# Mutating a minibinder against a cyanobacterial PilT domain protein

The target is a PilT protein domain protein from Cyanobacteriota.

Target sequence: MRVLLDTNIILDFALERHSFYSNTIQVFSFIYQKQIEGYLSASTFSDLYYIIRKDKGRASALSLLNRIVTFCQVATVDSTTINIALTANFRDFEDAIQYSAAVLNHLDAIITRNPRDFPVATPRIITPEELIQELTNTL

Starting binder sequence: QSEKEKEFLDFLIRPIIKLLEDAIKKGDKKQAGPLFKVLDRLAEHTTDEDIREEVKKIKEAVEEFLSQ

Backbone model:
């Protein structure tokens, strides 16, 4: 299963966000074990860097992002991605870009804490809890 | 295998050990179960002796905790 990780999933991991950190650690563990293929939208990296840098400093932010791209792939964002996102009519334009990148890269799901941010029938919109239950209950 | 793979594995294992320790202290069996399953699978890949010893200790503690 090839999945796009929403920006907040990455931030939960990077910033060790208390209520969510357990879930995102397990998601990255599934990626390490190659049970799923993790993707990040190319569009999210600028926001990730600035947010993580404010909390952990420049060197730590770059080190963490470098670690993430060792095991996750980057979903391409080009002019076609942007054109689709501009017409998708999402509440949050950044979410529209992530959705468009997932579609154009033929990803199977988007992993997000907030499924209402992705008001689409396809790809699958899955919470971290639902993904964990799906992968651990079939084991 | 690679130094980057080892670093990432250690980066995952260490927080899971802490989360399991906290779950035991809080008596939270519901959180401990899934975390223990994930740790058990990851531990198959570590070659670091210090991490192996930490994993062995937490596994024993978790197994005792879950059996209560």
């Amino acid at each position: 299963m090839r999945v796009l990780l929403d920006t907040n999933i990455i931030l939960d991991f990077a910033l060790e966000r208390h209520s969510f950190y357990s879930n995102t650690i397990q998601v990255f563990s599934f990626i390490y074990q190659k049970q799923i293929e993790g993707y990040l939208s190319a569009s999210t990296f600028s926001d990730l860097y600035y947010i993580i840098r404010k909390d952990k400093g420049r060197a730590s932010a770059l080190s963490l992002l470098n670690r993430i791209v060792t095991f996750c792939q980057v979903a391409t964002v080009d002019s076609t991605t942007i054109n689709i996102a501009l017409t998708a009519n999402f509440r949050d334009f950044e979410d529209a870009i992530q959705y468009s990148a997932a579609v154009l890269n033929h990803l199977d799901a988007i992993i997000t804490r907030n499924p209402r941010d992705f008001p689409v029938a396809t790809p699958r919109i899955i919470t971290p809890e639902e993904l964990i239950q799906e992968l651990t209950n079939t084991l | 295998q690679s130094e980057k793979e080892k670093e990432f594995l250690d980066f995952l294992i260490r927080p899971i050990i802490k989360l399991l320790e906290d779950a035991i202290k809080k008596g939270d069996k519901k959180q401990a179960g899934p975390l223990f399953k994930v740790l058990d699978r990851l531990a198959e890949h570590t070659t670091d002796e210090d991490i192996r010893e930490e994993v062995k200790k937490i596994k024993e503690a978790v197994e005792e905790f879950l059996s209560q």

All structures and all changes in binding described here are computed, and none has been measured.

## The contact faces of helices 1 and 2

The first design puts L9P/I16N/K37R into the starting binder, which serves as the template, and is expected to be a weaker binder. In the template, Leu9 and Ile16 of helix 1 rest on the target's Tyr32 and Ile25, while Lys37 of helix 2 only grazes the target's Thr136. The mutant cannot be docked reliably. Proline may disturb the helix and asparagine removes a hydrophobic contact, but the three effects cannot be separated.

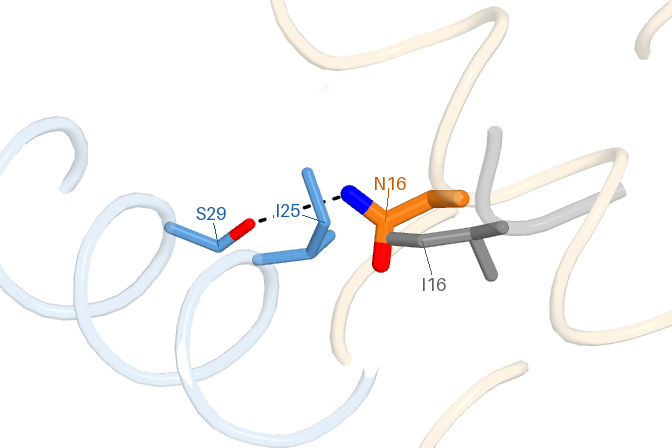
I16N beside the target's Ile25 and Ser29, with the old side chain in gray, the new one in orange and target residues in blue. Here and below, any dashes link polar atoms that lie close in one sampled model; the text goes by what most predictions agree on, which may be fewer bonds.

F8M/L19R/P34H comes out far behind in the prediction. The binder's Phe8 normally lies against the target's Phe28, Tyr32, Arg67 and Phe71. Its Leu19 meets the target's Ser22, and its Pro34 brushes the target's Gln26. No dependable complex emerges, so losing the ring at position 8 and adding a charge at 19 are only possible causes.

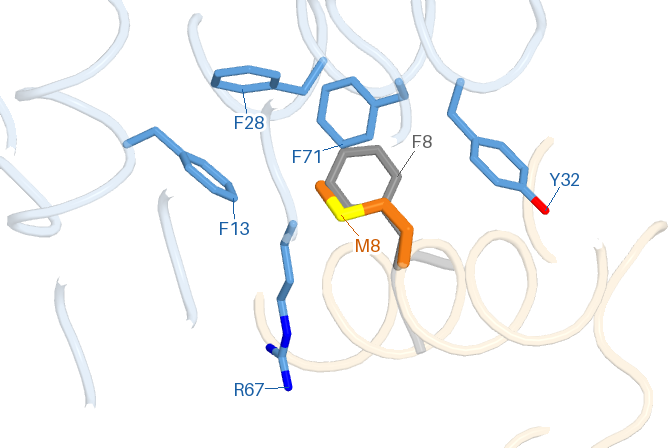
F8M among the target's Phe13, Phe28, Tyr32, Arg67 and Phe71.

F8Y/L9A/K37E is predicted to be deleterious. It adds a hydroxyl to the ring facing the target's aromatic patch, shortens the side chain on the target's Tyr32, and reverses a charge at the rim. The binding mode is again uncertain, and no one mutation can be blamed.

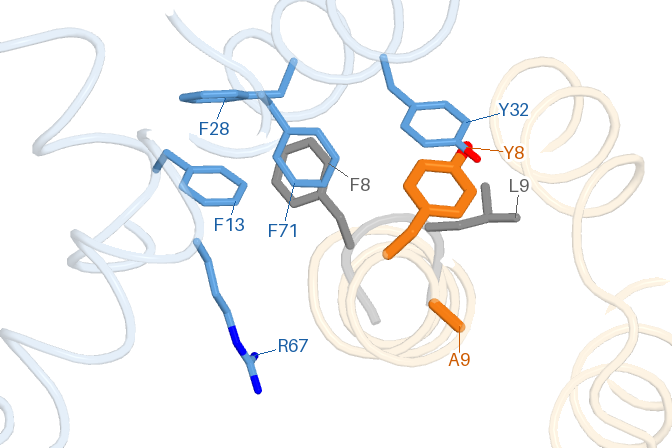
F8Y and L9A near the target's Phe28, Tyr32 and Phe71.

With L42K alone, the modelled interface deteriorates sharply. Leu42, on the binder's helix 2, sits against the target's Ser29, Tyr32 and Gln33. The lysine variant has no trustworthy placement, but a long, charged side chain probably fits poorly where the two proteins come this close.

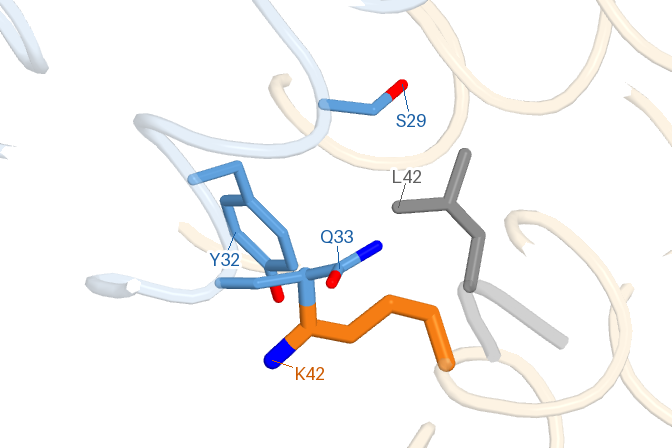
L42K next to the target's Ser29, Tyr32 and Gln33.

E5K/L9M/L12V is inferior by the score. All three sites are on helix 1 and face aromatic residues of the target: the binder's Glu5 meets Phe71, its Leu9 meets Tyr32, and its Leu12 meets Phe13, Phe28 and Tyr32. Valine may be too short to fill the place of Leu12, though there is no reliable complex in which to check this. The starting binder remains the template.

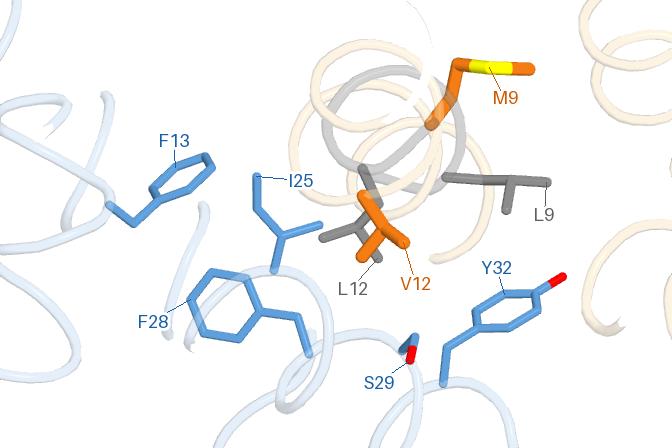
L12V and L9M near the target's Phe13, Phe28 and Tyr32.

## The rim and the aromatic patch

E7D is predicted to be neutral. The binder's Glu7 has no lasting contact in the template, and the shorter aspartate only just reaches the target's Arg67. Keeping the charge at this edge of helix 1 appears to change little, and the mutation is not carried forward.

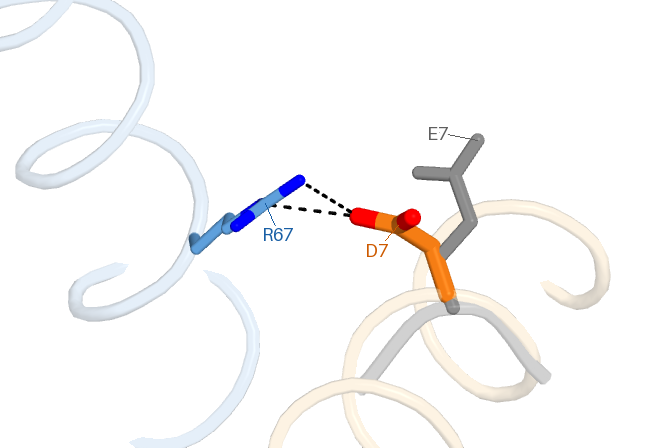
E7D near the target's Arg67.

F11Q/L12F/V38L is expected to be a much weaker binder. In the template, Phe11 lies on the target's Phe13 and Arg67, with the binder's Leu12 beside it, and Val38 of helix 2 lies on the target's Gln26 and Phe30. The mutations trade a ring for a polar amide and enlarge two packed side chains. Lost hydrophobic contact or crowding could be responsible, but the complex is too uncertain to tell.

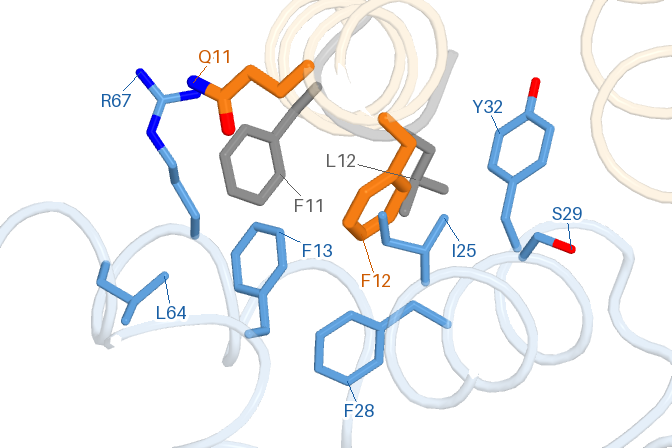
L12F and F11Q facing the target's Phe13, Phe28, Tyr32 and Arg67.

P34Q/E64D comes out about level in the prediction. The binder's Gln34 skims the target's Gln26, as the proline did, and also its Ile132, without a firm contact to either. Position 64, on the binder's helix 3, has no steady contact as either acid. The template is unchanged.

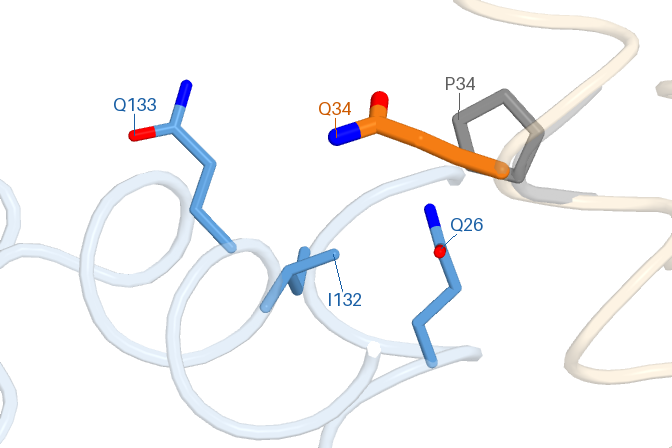
P34Q near the target's Gln26, Ile132 and Gln133.

## Helix 1 from Thr70 to Ser29 of the target

With F8Q/L9V/I16F, the modelled interface improves greatly. The binder's Gln8 gives up the packing that phenylalanine had with the target's Phe28 and Arg67, stays against Tyr32 and Phe71, and hydrogen-bonds to the backbone of the target's Thr70. The binder's Val9 still touches that Tyr32, and its larger Phe16 covers the target's Ser29 as well as Ile25.

The binder also shifts. Its Phe11 reaches the target's Phe28, while its Pro15 and Arg41 stop packing on the target's Tyr21 and Leu139. The hydrogen bond, the broader ring and the new seating may all contribute, and all three mutations enter the template.

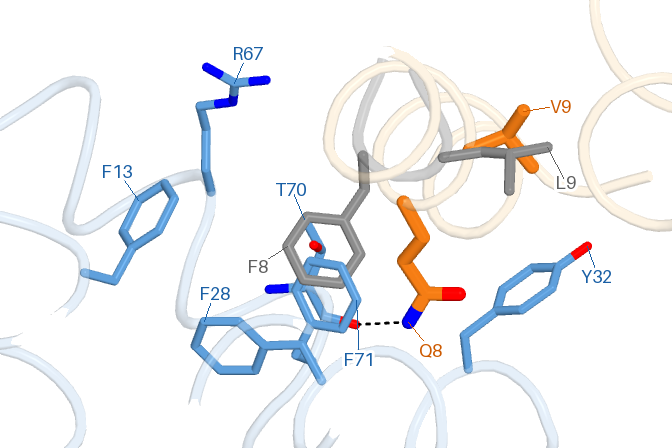
F8Q and L9V by the target's Phe28, Tyr32, Thr70 and Phe71.

F16Q on this template is predicted to be strongly deleterious. The binder's Gln16 still touches the target's Ile25 and now hydrogen-bonds to its Ser29, but further along the helix, the binder's Glu7 and Gln8 lose their packing on the target's Thr70. The hydrogen bond apparently cannot replace a broad nonpolar surface here, so phenylalanine stays.

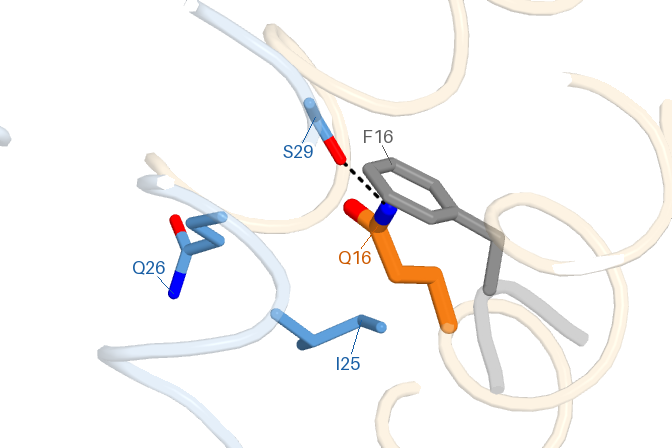
F16Q over the target's Ile25, Gln26 and Ser29.

K4N/L12Q/L42I comes out behind in the prediction. The template's Lys4 rests on the target's Thr70, its Leu12 on Phe28, Ser29, Tyr32 and Phe71, and its Leu42 on Tyr32. The mutant is modelled in a different pose, with Asn4 out of contact. Its Gln12 hydrogen-bonds to the target's Tyr99 and the backbone of Ala121 and Thr122, and its Ile42 also meets that Thr122. A polar residue at 12 plausibly removes a hydrophobic anchor for the original site, although it is not tested alone.

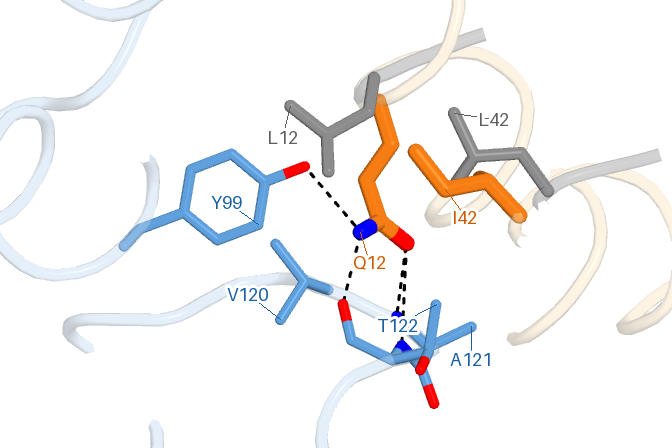
L12Q and L42I near the target's Tyr99, Val120, Ala121 and Thr122, with the old binder laid onto the new pose.

## Helix 2 along the target's Gln26 and Gln33

L42A is expected to be a stronger binder. Where leucine leaned on the target's Tyr32, alanine sits against its Gln33. Helix 1 adjusts too: the binder's Glu7 forms a salt bridge with the target's Arg67, and its Phe11 and Leu12 reach the target's Leu64 and Phe13. Some packing on the target's Thr70 and Tyr32 is given up. Less bulk on helix 2 seems to let helix 1 settle further into the hydrophobic patch, and Ala42 joins the template.

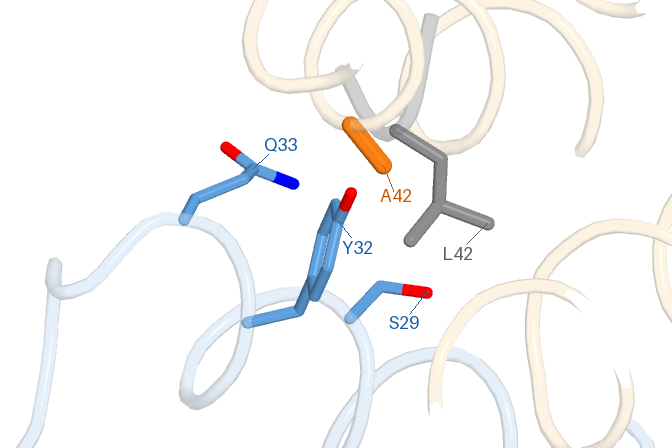
L42A beside the target's Ser29, Tyr32 and Gln33, with the old binder laid onto the new pose.

R41Q/A42I/R52K is inferior by the score. The binder's Gln41 hydrogen-bonds to the target's Gln33, which arginine only grazed, and position 52 on helix 3 remains away from the target. The binder's Ile42 returns to the target's Tyr32, and helix 1 loses the salt bridge and the contacts with the target's Leu64 and Phe13. This reversal suggests that bulk at 42 is the problem, though three residues change at once.

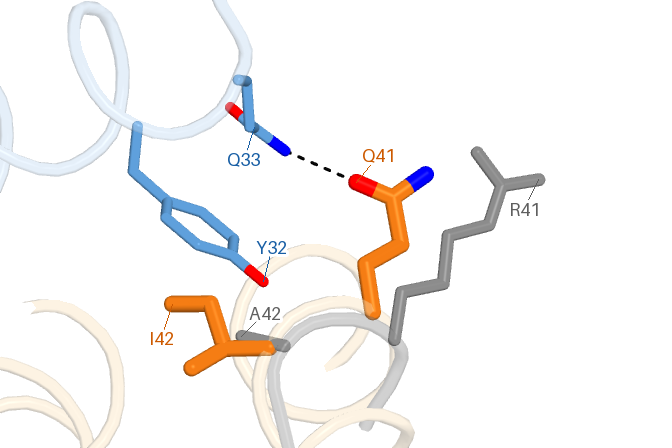
R41Q and A42I by the target's Tyr32 and Gln33, with the old binder laid onto the new pose.

K18R/P34Q is predicted to be beneficial. The template's Pro34 has no steady partner, whereas Gln34 hydrogen-bonds to the target's Gln26. The binder's Phe16 also gains packing on that Gln26 and on Ser29. Position 18 of helix 1 makes no lasting contact as lysine or arginine. The new hydrogen bond is an appealing explanation, but P34Q with E64D was neutral on the starting binder, so any benefit may depend on the altered seating or on Arg18. Both mutations are carried forward.

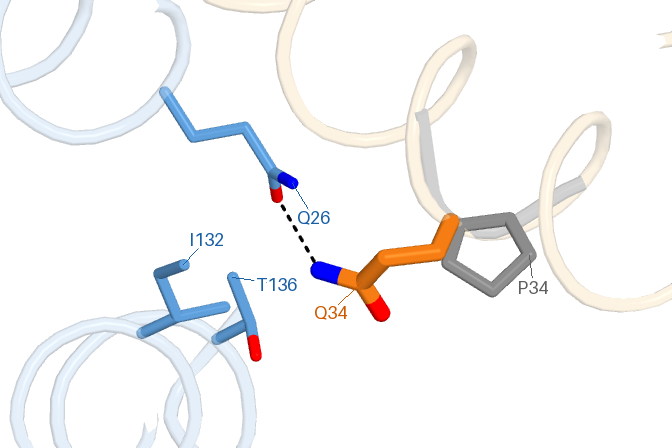
P34Q near the target's Gln26, Ile132 and Thr136.

## Around the target's Ile25 and Tyr32

With P15A, the modelled interface deteriorates markedly. The binder's Pro15 makes only glancing contact with the target's Tyr21 and Ile25, and alanine actually packs on that Ile25. Elsewhere, the binder's Phe11 leaves the target's Ala14 and Leu64 for Ile25, and its Leu12 loses the target's Phe13. A new salt bridge from the binder's Glu5 to the target's Lys34 does not make up the difference. Proline may matter by shaping helix 1 so that its hydrophobic residues reach the patch.

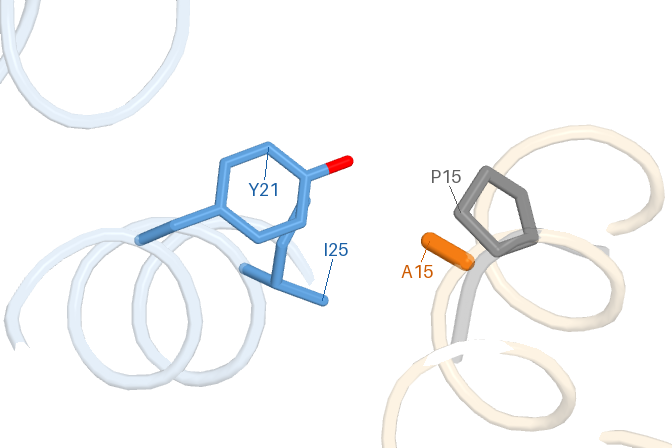
P15A next to the target's Tyr21 and Ile25.

P15A/R41Q is likewise expected to be a much weaker binder. The binder shifts, and its Phe11 and Leu12 lose the same contacts as with P15A alone. Its Gln41 has no steady partner, whereas the template's Arg41 rests on the target's Leu139. The proline mutation is probably enough to account for the result, so little can be concluded about position 41.

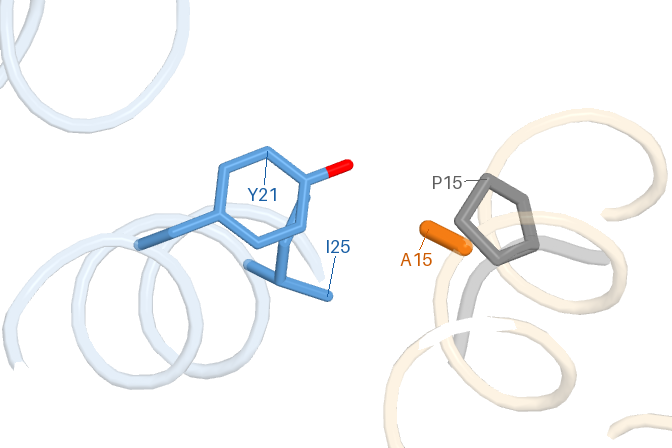
P15A in the double mutant, beside the target's Tyr21 and Ile25.

A42I by itself comes out far behind in the prediction. The contact at this position moves from the target's Gln33 back to its Tyr32. The binder's Glu7 loses its salt bridge to the target's Arg67, and its Phe11 and Leu12 lose the target's Ala14 and Phe13. New contacts, including a salt bridge from the binder's Arg18 to the target's Glu16, do not compensate. This single mutation supports the inference that a larger side chain at 42 unseats helix 1, and alanine stays.

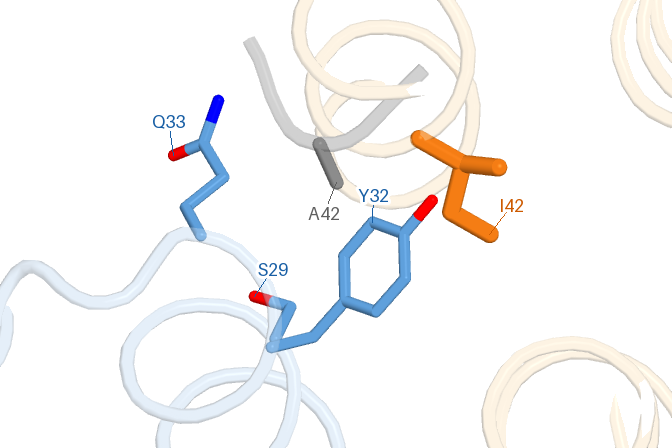
A42I against the target's Ser29, Tyr32 and Gln33.

## The interface as a whole

The best design carries F8Q/L9V/I16F/K18R/P34Q/L42A. It is expected to be a much stronger binder than the starting sequence, and its interface is modelled with confidence.

Final binder sequence: QSEKEKEQVDFLIRPFIRLLEDAIKKGDKKQAGQLFKVLDRAAEHTTDEDIREEVKKIKEAVEEFLSQ

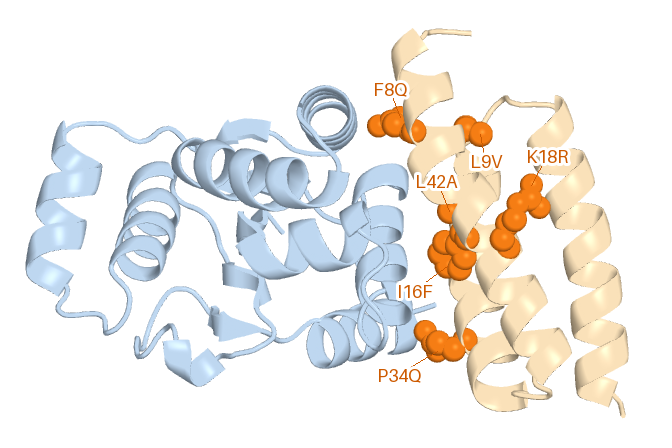
The final complex, with the target in pale blue, the binder in pale orange and side chains that differ from the start as orange spheres.

The predictions favor a hydrophobic core on helix 1. The binder's Phe11 and Leu12 cover the target's patch around Phe13, Phe28, Leu64 and Phe71, and its Phe16 lies across the target's Ile25, Gln26 and Ser29. Position 16 does better with a large nonpolar ring than with glutamine. Every replacement at 11 or 12 is unfavorable, although each comes with other mutations. Proline is preferred to alanine at 15, despite making little contact itself.

Around that core, the favored design uses polar side chains with specific partners. Its Gln8 pairs with the backbone of the target's Thr70, its Glu7 with the target's Arg67, and its Gln34 with the target's Gln26, though the individual worth of these bonds is not established. On helix 2, Val38 rests on the target's Gln26 and Phe30, and position 42 does best with a small alanine next to the target's Gln33.

The predictions argue against bulk or a lysine at 42 and against polar replacements in the core. A new hydrogen bond or salt bridge is a poor trade when it comes at the cost of packing on helix 1.